# Supplementary Note: Minibinder Variants against an Archaeal Metallopeptidase Domain-Containing Protein

The target is the metallopeptidase domain-containing protein from Candidatus Bathyarchaeota archaeon.

Target sequence: MNIYLPPPPGAVRYYRSENVEGDAPCLRLDSSYEYALHESNDFQGIFEIVKLSVKECLGTERSGLTLHLRDLPIEVGAFHKIGTDIIVLNRRLIEIALRSGASMAEIKALIFSVLLHEYLHSLGIYGEEEVRLLTYRISRRLFGEDHPVTILARMGPWAVLNRRSNNLT

Starting minibinder sequence: MEKDYNAIGAEYMTEEQRKKAKEYLEEIKEGIKKRGLPPEKEENFLHFASMIVRSLIRTGEIEEAEKYIEEYKKQ

Predicted complex (target, then binder):
Amino acid sequence: MNIYLPPPPGAVRYYRSENVEGDAPCLRLDSSYEYALHESNDFQGIFEIVKLSVKECLGTERSGLTLHLRDLPIEVGAFHKIGTDIIVLNRRLIEIALRSGASMAEIKALIFSVLLHEYLHSLGIYGEEEVRLLTYRISRRLFGEDHPVTILARMGPWAVLNRRSNNLT
Amino acid sequence: MEKDYNAIGAEYMTEEQRKKAKEYLEEIKEGIKKRGLPPEKEENFLHFASMIVRSLIRTGEIEEAEKYIEEYKKQ
Repeated sequence: MNIYLPPPPGAVRYYRSENVEGDAPCLRLDSSYEYALHESNDFQGIFEIVKLSVKECLGTERSGLTLHLRDLPIEVGAFHKIGTDIIVLNRRLIEIALRSGASMAEIKALIFSVLLHEYLHSLGIYGEEEVRLLTYRISRRLFGEDHPVTILARMGPWAVLNRRSNNLT
Repeated sequence: MEKDYNAIGAEYMTEEQRKKAKEYLEEIKEGIKKRGLPPEKEENFLHFASMIVRSLIRTGEIEEAEKYIEEYKKQ
């Protein structure tokens, strides 16, 4: 039995004794990410917060990605073309949310959630269910269960258009 | 963790890009004022427009930024 003296101590203990969603070693981390998102003022800044959140929670990162803004069909939030260093964010989705009355806090949360999802894909996590689970777990750990980022991770990006039922301001 | 959050995005623009972004944002601000929107909506639209313009200028997409500004003025 290796539970008392695990050979890869970080991995084994993290697997057995860590609850990423319920573990409070990141107490002020949640506050710091919320503040950073609130103070962000462009898409690149939000994307850097996304990359930092994944590095913090999963220990992985990818450099060299370029973020582009394009008008895409509304059913597409963003995409990463495999074999390239490009993530394309659908600005039309975000514009629709704004015109539907979403607050800037909700808009920034939408951008964060969509980019986090695609960034995870760019790291080689291709299963949609796994990416959605990771997006939710990272969001909850860093922002808490009730934050718009976490709500969008749980319910999908179109939840911003139903914001009165979420009471997001 | 908090030490890198707010500075990262803004520091990726050159001085010339920041100057251009400010010029474009003044055009958008004037266009929004002409629309006569309620103050709270005006602030939200300006905030979002600033995020779009800064991102387009940062990636060198000046023509797209000009197109966005012109579409905004028509609203």

Nothing here was measured in a laboratory: the structures are computed, and each effect is called from how favorably a structure prediction model rates the modelled interface.

## 1. N6D + F48E

Per the model, binding after N6D + F48E, relative to the starting design, moves downward. The starting design remains the best design so far. F48 lies on the binder's second helix, where its ring rests against I94, E95 and L98 on a target helix. N6, in the binder's N-terminal loop, has no lasting contact with the target. With both substitutions in place the model does not settle on a reliable placement, so the new contacts cannot be read. A likely contributor is E48, which puts a negative charge where a nonpolar ring had been, close to the target's own acidic E95. The two substitutions are not separated here.

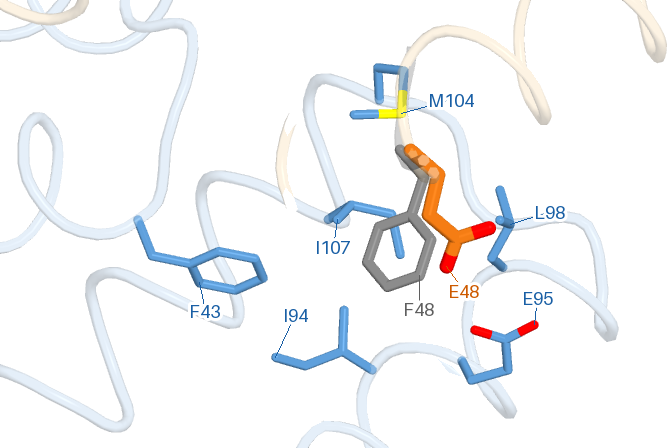
Close-up of F48E laid onto the earlier design's pose, with the old side chain in gray, the new one in orange and target residues including I94, E95 and L98 in blue. The close-ups each come from a single predicted structure, whose polar contacts are dashed; some don't hold up in repeat predictions, and the text doesn't count them.

## 2. F45W

For the F45W variant, predicted affinity for the target relative to the best design so far stays level. The starting design is therefore kept, with F45. This residue is on the second binder helix and packs against target L98. The larger tryptophan still covers L98 and also reaches E95 and R99. Elsewhere, binder Y12 comes to rest on target G45, and binder H47 forms a hydrogen bond with target N41. The added contacts bring no predicted gain, which suggests that contact count alone is a poor guide in this background.

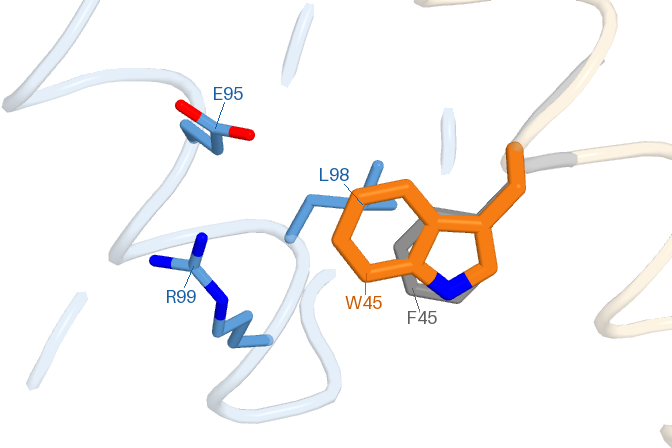
Close-up of F45W, with the old binder laid onto the new pose and target residues E95, L98 and R99 drawn.

## 3. Y12Q + N44Q

On this prediction, Y12Q + N44Q would make binding stronger. The variant becomes the best design so far, and both substitutions are carried forward. Y12, in the N-terminal loop, grazes target Q44 and E48, and Q12 makes no lasting contact. N44, on the second helix, has only marginal contact with L98, A102, S103 and M104 of the target, whereas Q44 packs against L98 and M104. The binder also shifts in its placement. Glutamine's extra length plausibly helps it reach this surface, but the gain belongs to the pair, since neither substitution is tested alone.

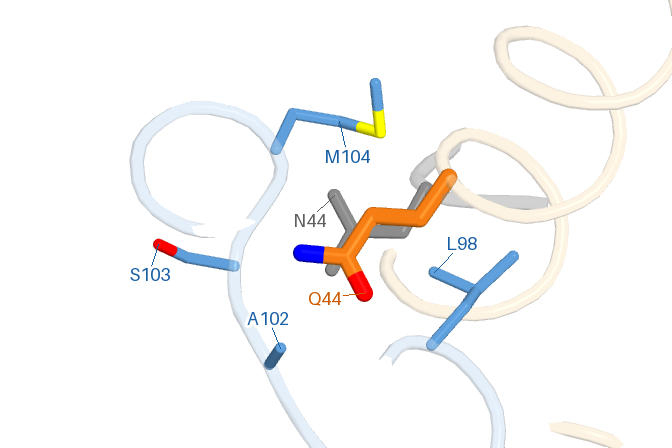
Close-up of N44Q, with target residues L98, A102, S103 and M104 drawn.

## 4. A10L

Taken on its own, A10L appears to disfavor binding in the model. The substitution is dropped, and the best design so far is unchanged. A10 sits in the N-terminal loop, at the margin of the interface, with slight contact to target D42 and G45. The larger, nonpolar L10 keeps no lasting contact with either. So little contact is lost that the contacts do not really explain the predicted decline.

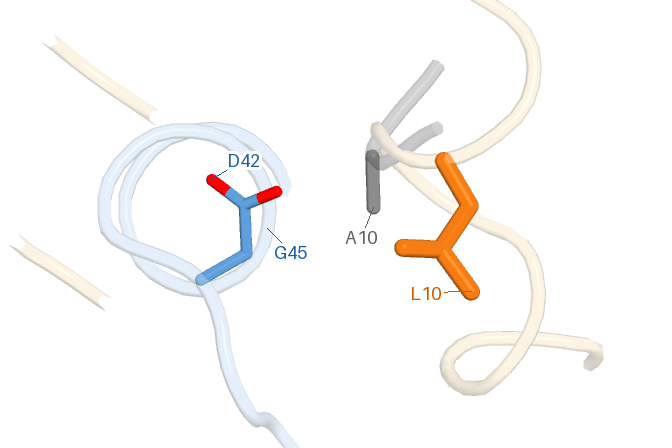
Close-up of A10L, with target residues D42 and G45 drawn.

## 5. L25F + F45W

Predicted affinity class for L25F + F45W: improved, and by a large margin. This variant becomes the best design so far, now carrying F25 and W45 along with Q12 and Q44. Residue 25, on the first helix, has no lasting target contact before or after. At position 45, both phenylalanine and tryptophan pack on target L98 and R99. The clearer changes are nearby: the binder shifts, H47 packs on target N41, and F48 moves onto M104 and K108 while leaving E95. Binder R58 gives up its packing on target Q44. The larger aromatic W45 may help hold this arrangement, although F45W alone was neutral in the starting design, so the effect would depend on background. This pair does not show how much L25F contributes.

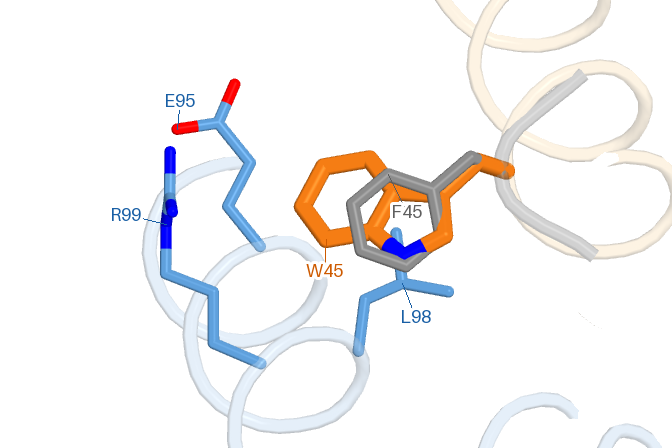
Close-up of F45W in the later background, with target residues E95, L98 and R99 drawn.

## 6. E61T

The model suggests that E61T leaves affinity for the target far lower than before. The best design so far keeps E61. This loop residue packs on and hydrogen-bonds to target H68, and forms a salt bridge with target R70. T61 makes no lasting contact. The pose shifts, and binder E64 forms a salt bridge with R70, but the Q44 hydrogen bond to the backbone of A102 and the packing of F48 on M104 are lost. The simplest inference is that uncharged threonine cannot replace the charge pairing with R70.

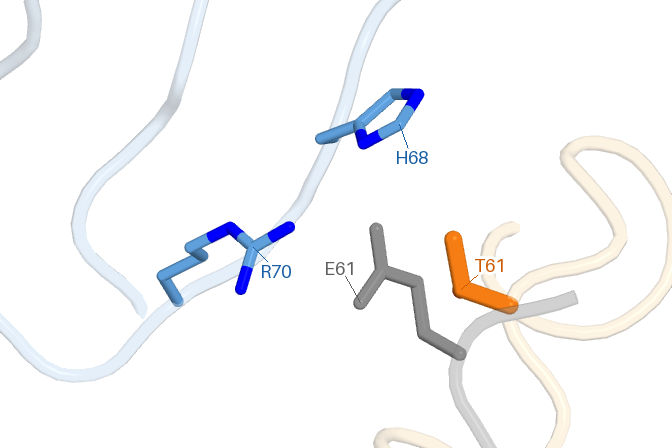
Close-up of E61T, with target residues H68 and R70 drawn.

## 7. M51L

Per the model, binding after M51L, relative to the best design so far, moves neither up nor down. M51 is kept. On the second helix, it packs against target N41, D42 and F43, and L51 packs against the same three. Some neighbors rearrange: F48 exchanges K108 for F43, and R54 loses its hydrogen bond to the backbone of N41. Methionine and leucine are both nonpolar and similar in size, which probably explains why either is tolerated.

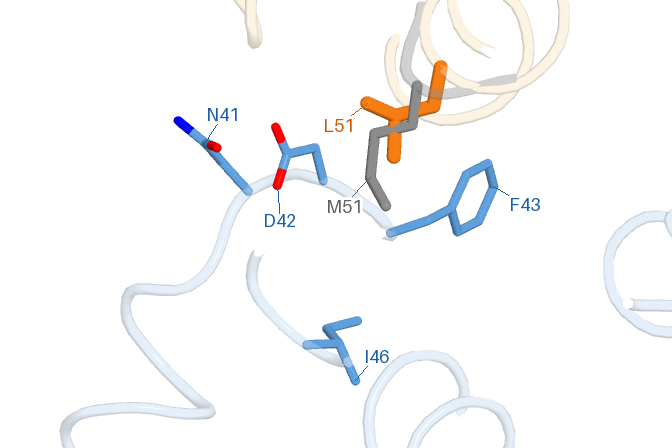
Close-up of M51L, with target residues N41, D42, F43 and I46 drawn.

## 8. Q44N + W45F

For the Q44N + W45F variant, predicted affinity for the target relative to the best design so far falls sharply. Neither substitution is kept. Q44 packs on target L98 and M104 and hydrogen-bonds to the backbone of A102, while the shorter N44 retains only M104. F45 still packs on L98 and R99, as W45 does. Nearby, F48 loses M104 and K108, and H47 loses its packing on N41. Smaller side chains at both positions may support this surface less well, but this variant cannot divide the loss between them.

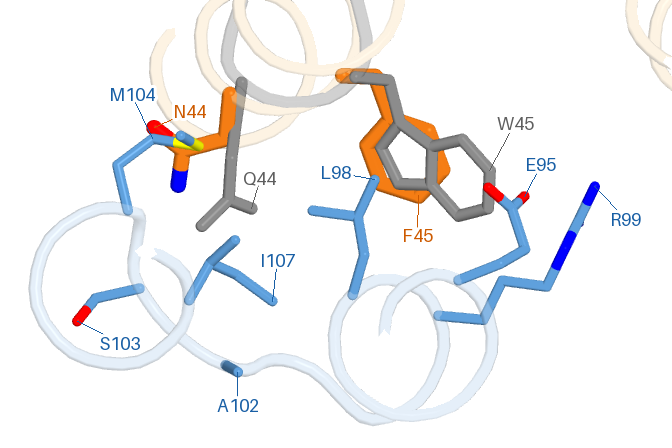
Close-up of Q44N and W45F, with target residues including L98, R99, A102 and M104 drawn.

## 9. K41S + F48Y

On this prediction, K41S + F48Y would make binding much weaker. The best design so far retains K41 and F48. K41, on the second helix, only skims target G101 and A102, and S41 has no lasting contact. F48 is far more buried in contacts, packing on I94, L98, M104, I107, K108 and I111. Y48 keeps I94 and L98 and gains packing and a hydrogen bond with E95, but loses the other four. Tyrosine's polar hydroxyl probably suits this largely nonpolar patch less well, though K41S is not excluded as a contributor.

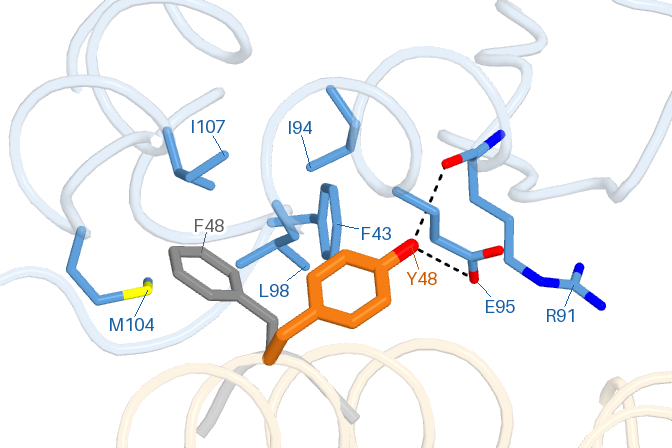
Close-up of F48Y, with target residues including I94, E95, L98, M104 and I107 drawn.

## 10. W45F

Taken on its own, W45F appears to disfavor binding strongly in the model. W45 stays in the best design so far. The result isolates this position in the current background: tryptophan matters here, even though it was neutral in the starting design. Both side chains pack on target L98 and R99, so the direct contacts do not account for the difference. Around them, Q44 loses its hydrogen bond to the backbone of A102, and F48 leaves M104 for E95. Tryptophan's greater aromatic surface may help keep these neighbors in place.

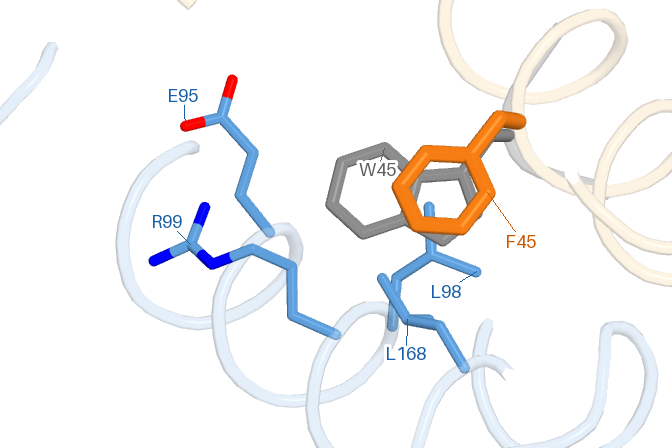
Close-up of W45F, with target residues including E95, L98 and R99 drawn.

## 11. I8L + Q44E

Predicted affinity class for I8L + Q44E: unaltered. The best design so far keeps I8 and Q44. Residue 8, in the N-terminal loop, packs on target N41 as either isoleucine or leucine. At position 44, glutamate keeps the packing on M104 but gives up L98 and the hydrogen bond to the backbone of A102. Those two contacts may therefore be dispensable, unless I8L offsets their loss.

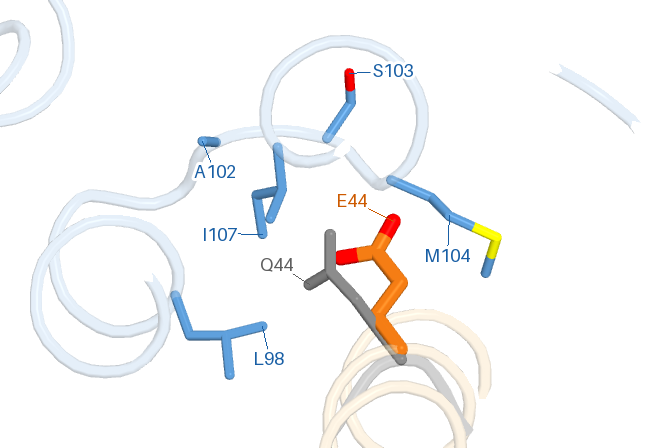
Close-up of Q44E, with target residues including L98, A102 and M104 drawn.

## 12. W45K + I52L

The model suggests that W45K + I52L leaves affinity for the target far lower than before. Both substitutions are discarded. W45 packs on target L98 and R99, and K45 makes no lasting contact. I52, also on the second helix, packs on F43 and L69, while L52 keeps F43 and exchanges L69 for R91. The pose shifts, and F48 loses M104 and I107. Lysine offers no aromatic surface and adds positive charge near R99, a plausible reason for the decline. The effect of I52L by itself remains unknown.

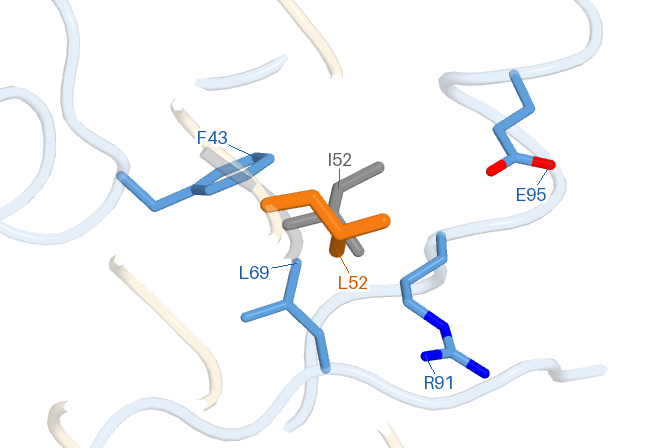
Close-up of I52L, with target residues F43, L69, R91 and E95 drawn.

## 13. L56K

Per the model, binding after L56K, relative to the best design so far, moves downward by a large margin. L56 is retained. This second-helix residue packs on target L69, in a strand. K56 still packs there and adds a hydrogen bond to the backbone of L69, but it also brings a positive charge close to target R70. That repulsion is a likely cost. Farther along the helix, F48 loses M104, I107 and K108.

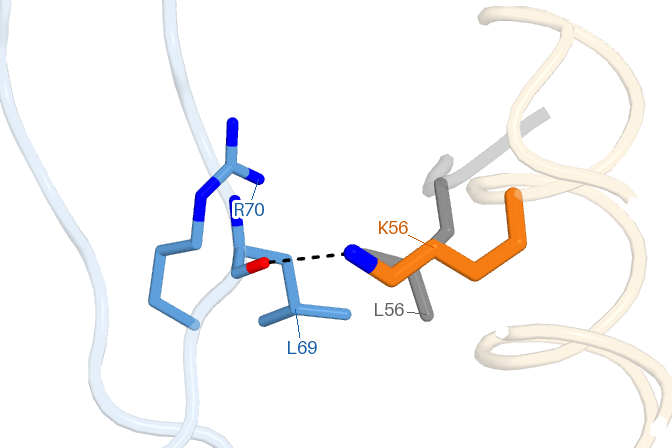
Close-up of L56K, with target residues L69 and R70 drawn.

## 14. Y72F

For the Y72F variant, predicted affinity for the target relative to the best design so far falls. Y72 is kept. It lies on the third helix and has only a marginal contact with target E95, which F72 lacks. The binder shifts, and F48 again trades M104, I107 and K108 for E95. The weak contact at position 72 does not explain why removing one hydroxyl should have this effect.

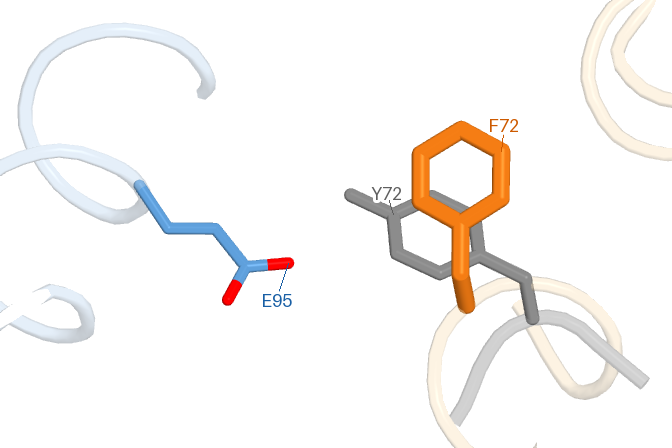
Close-up of Y72F, with target residue E95 drawn.

## 15. G9E

On this prediction, G9E would make binding no different. G9 remains in the best design so far. It sits in the N-terminal loop with a glancing contact to target D42, and E9 makes no lasting contact. Binder E64 also stops packing on R70. A position so loosely engaged probably has little influence on the modelled interface.

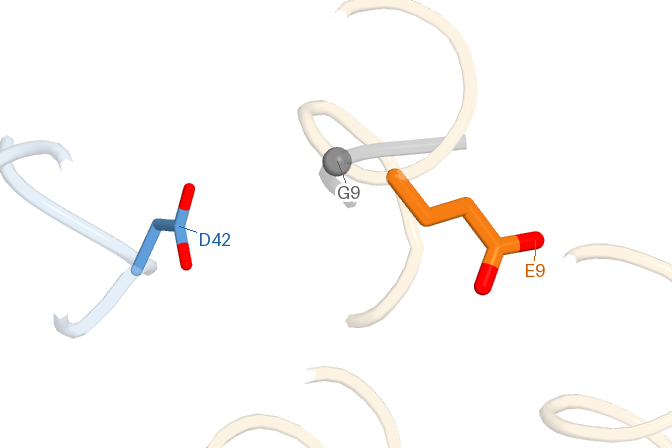
Close-up of G9E, with target residue D42 drawn.

## 16. H47F

Taken on its own, H47F appears to favor binding in the model. The variant becomes the best design so far, and F47 is carried forward. H47, on the second helix, packs on target N41 and M104. F47 keeps both and adds K108. Nearby, I52 gains packing on I94, and S55 gains packing on F43. Phenylalanine is less polar than histidine, which plausibly suits the contact with M104.

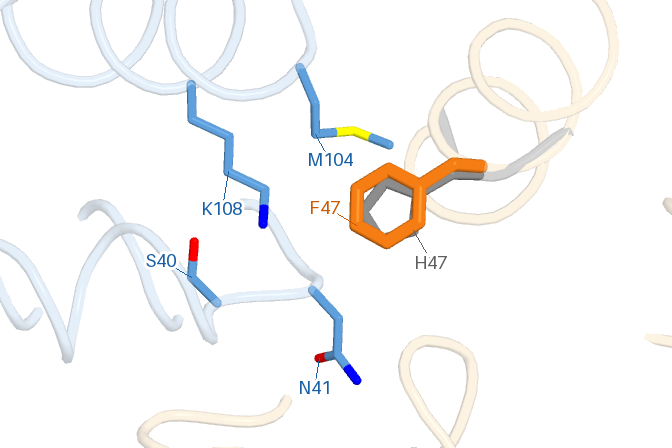
Close-up of H47F, with target residues S40, N41, M104 and K108 drawn.

## Final design

The last variant is the best overall, with a large predicted improvement over the starting design. It carries Y12Q, L25F, N44Q, F45W and H47F.

Final minibinder sequence: MEKDYNAIGAEQMTEEQRKKAKEYFEEIKEGIKKRGLPPEKEEQWLFFASMIVRSLIRTGEIEEAEKYIEEYKKQ

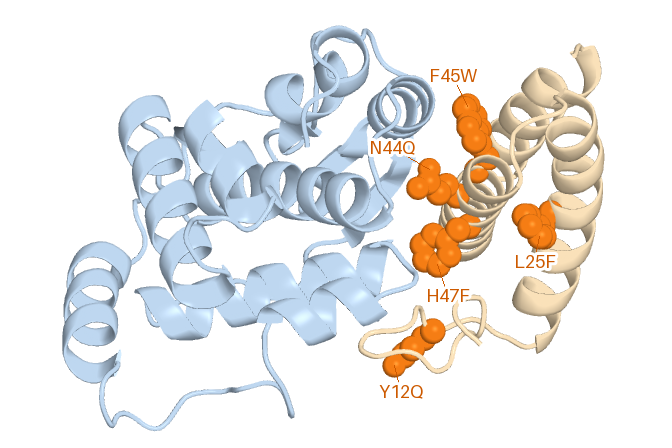
The whole final complex, with the target in pale blue, the binder in pale orange and the side chains that differ from the start shown as orange spheres.

## What this target wants from a binder

The predictions favor a second binder helix with a nonpolar, aromatic face. F48 is its center, packing among I94, L98, M104, I107, K108 and I111 of the target. Both variants that add polarity there are predicted to be weaker, though each carries a second substitution. Next to it, position 45 favors tryptophan over L98 and R99 once the later background is present, and position 47 favors phenylalanine against N41, M104 and K108.

Farther along the helix, position 51 accepts methionine or leucine beside F43. Position 56 favors leucine on L69, and a lysine near R70 is best avoided. I52 packs on nonpolar target residues, but its own importance is untested.

At the other edge, the target's arginines call for acidic partners. E61 pairs with R70 and is predicted to be important, while E64 and E71 pair with R91 but were not varied.

Position 44 is less certain: glutamine arrived with a gain shared with Y12Q, and glutamate appears tolerated alongside I8L. In the N-terminal loop, G9E is neutral but A10L is unfavorable, so light contact does not guarantee tolerance. The same caution applies to Y72, whose hydroxyl is worth keeping although the contacts do not show why.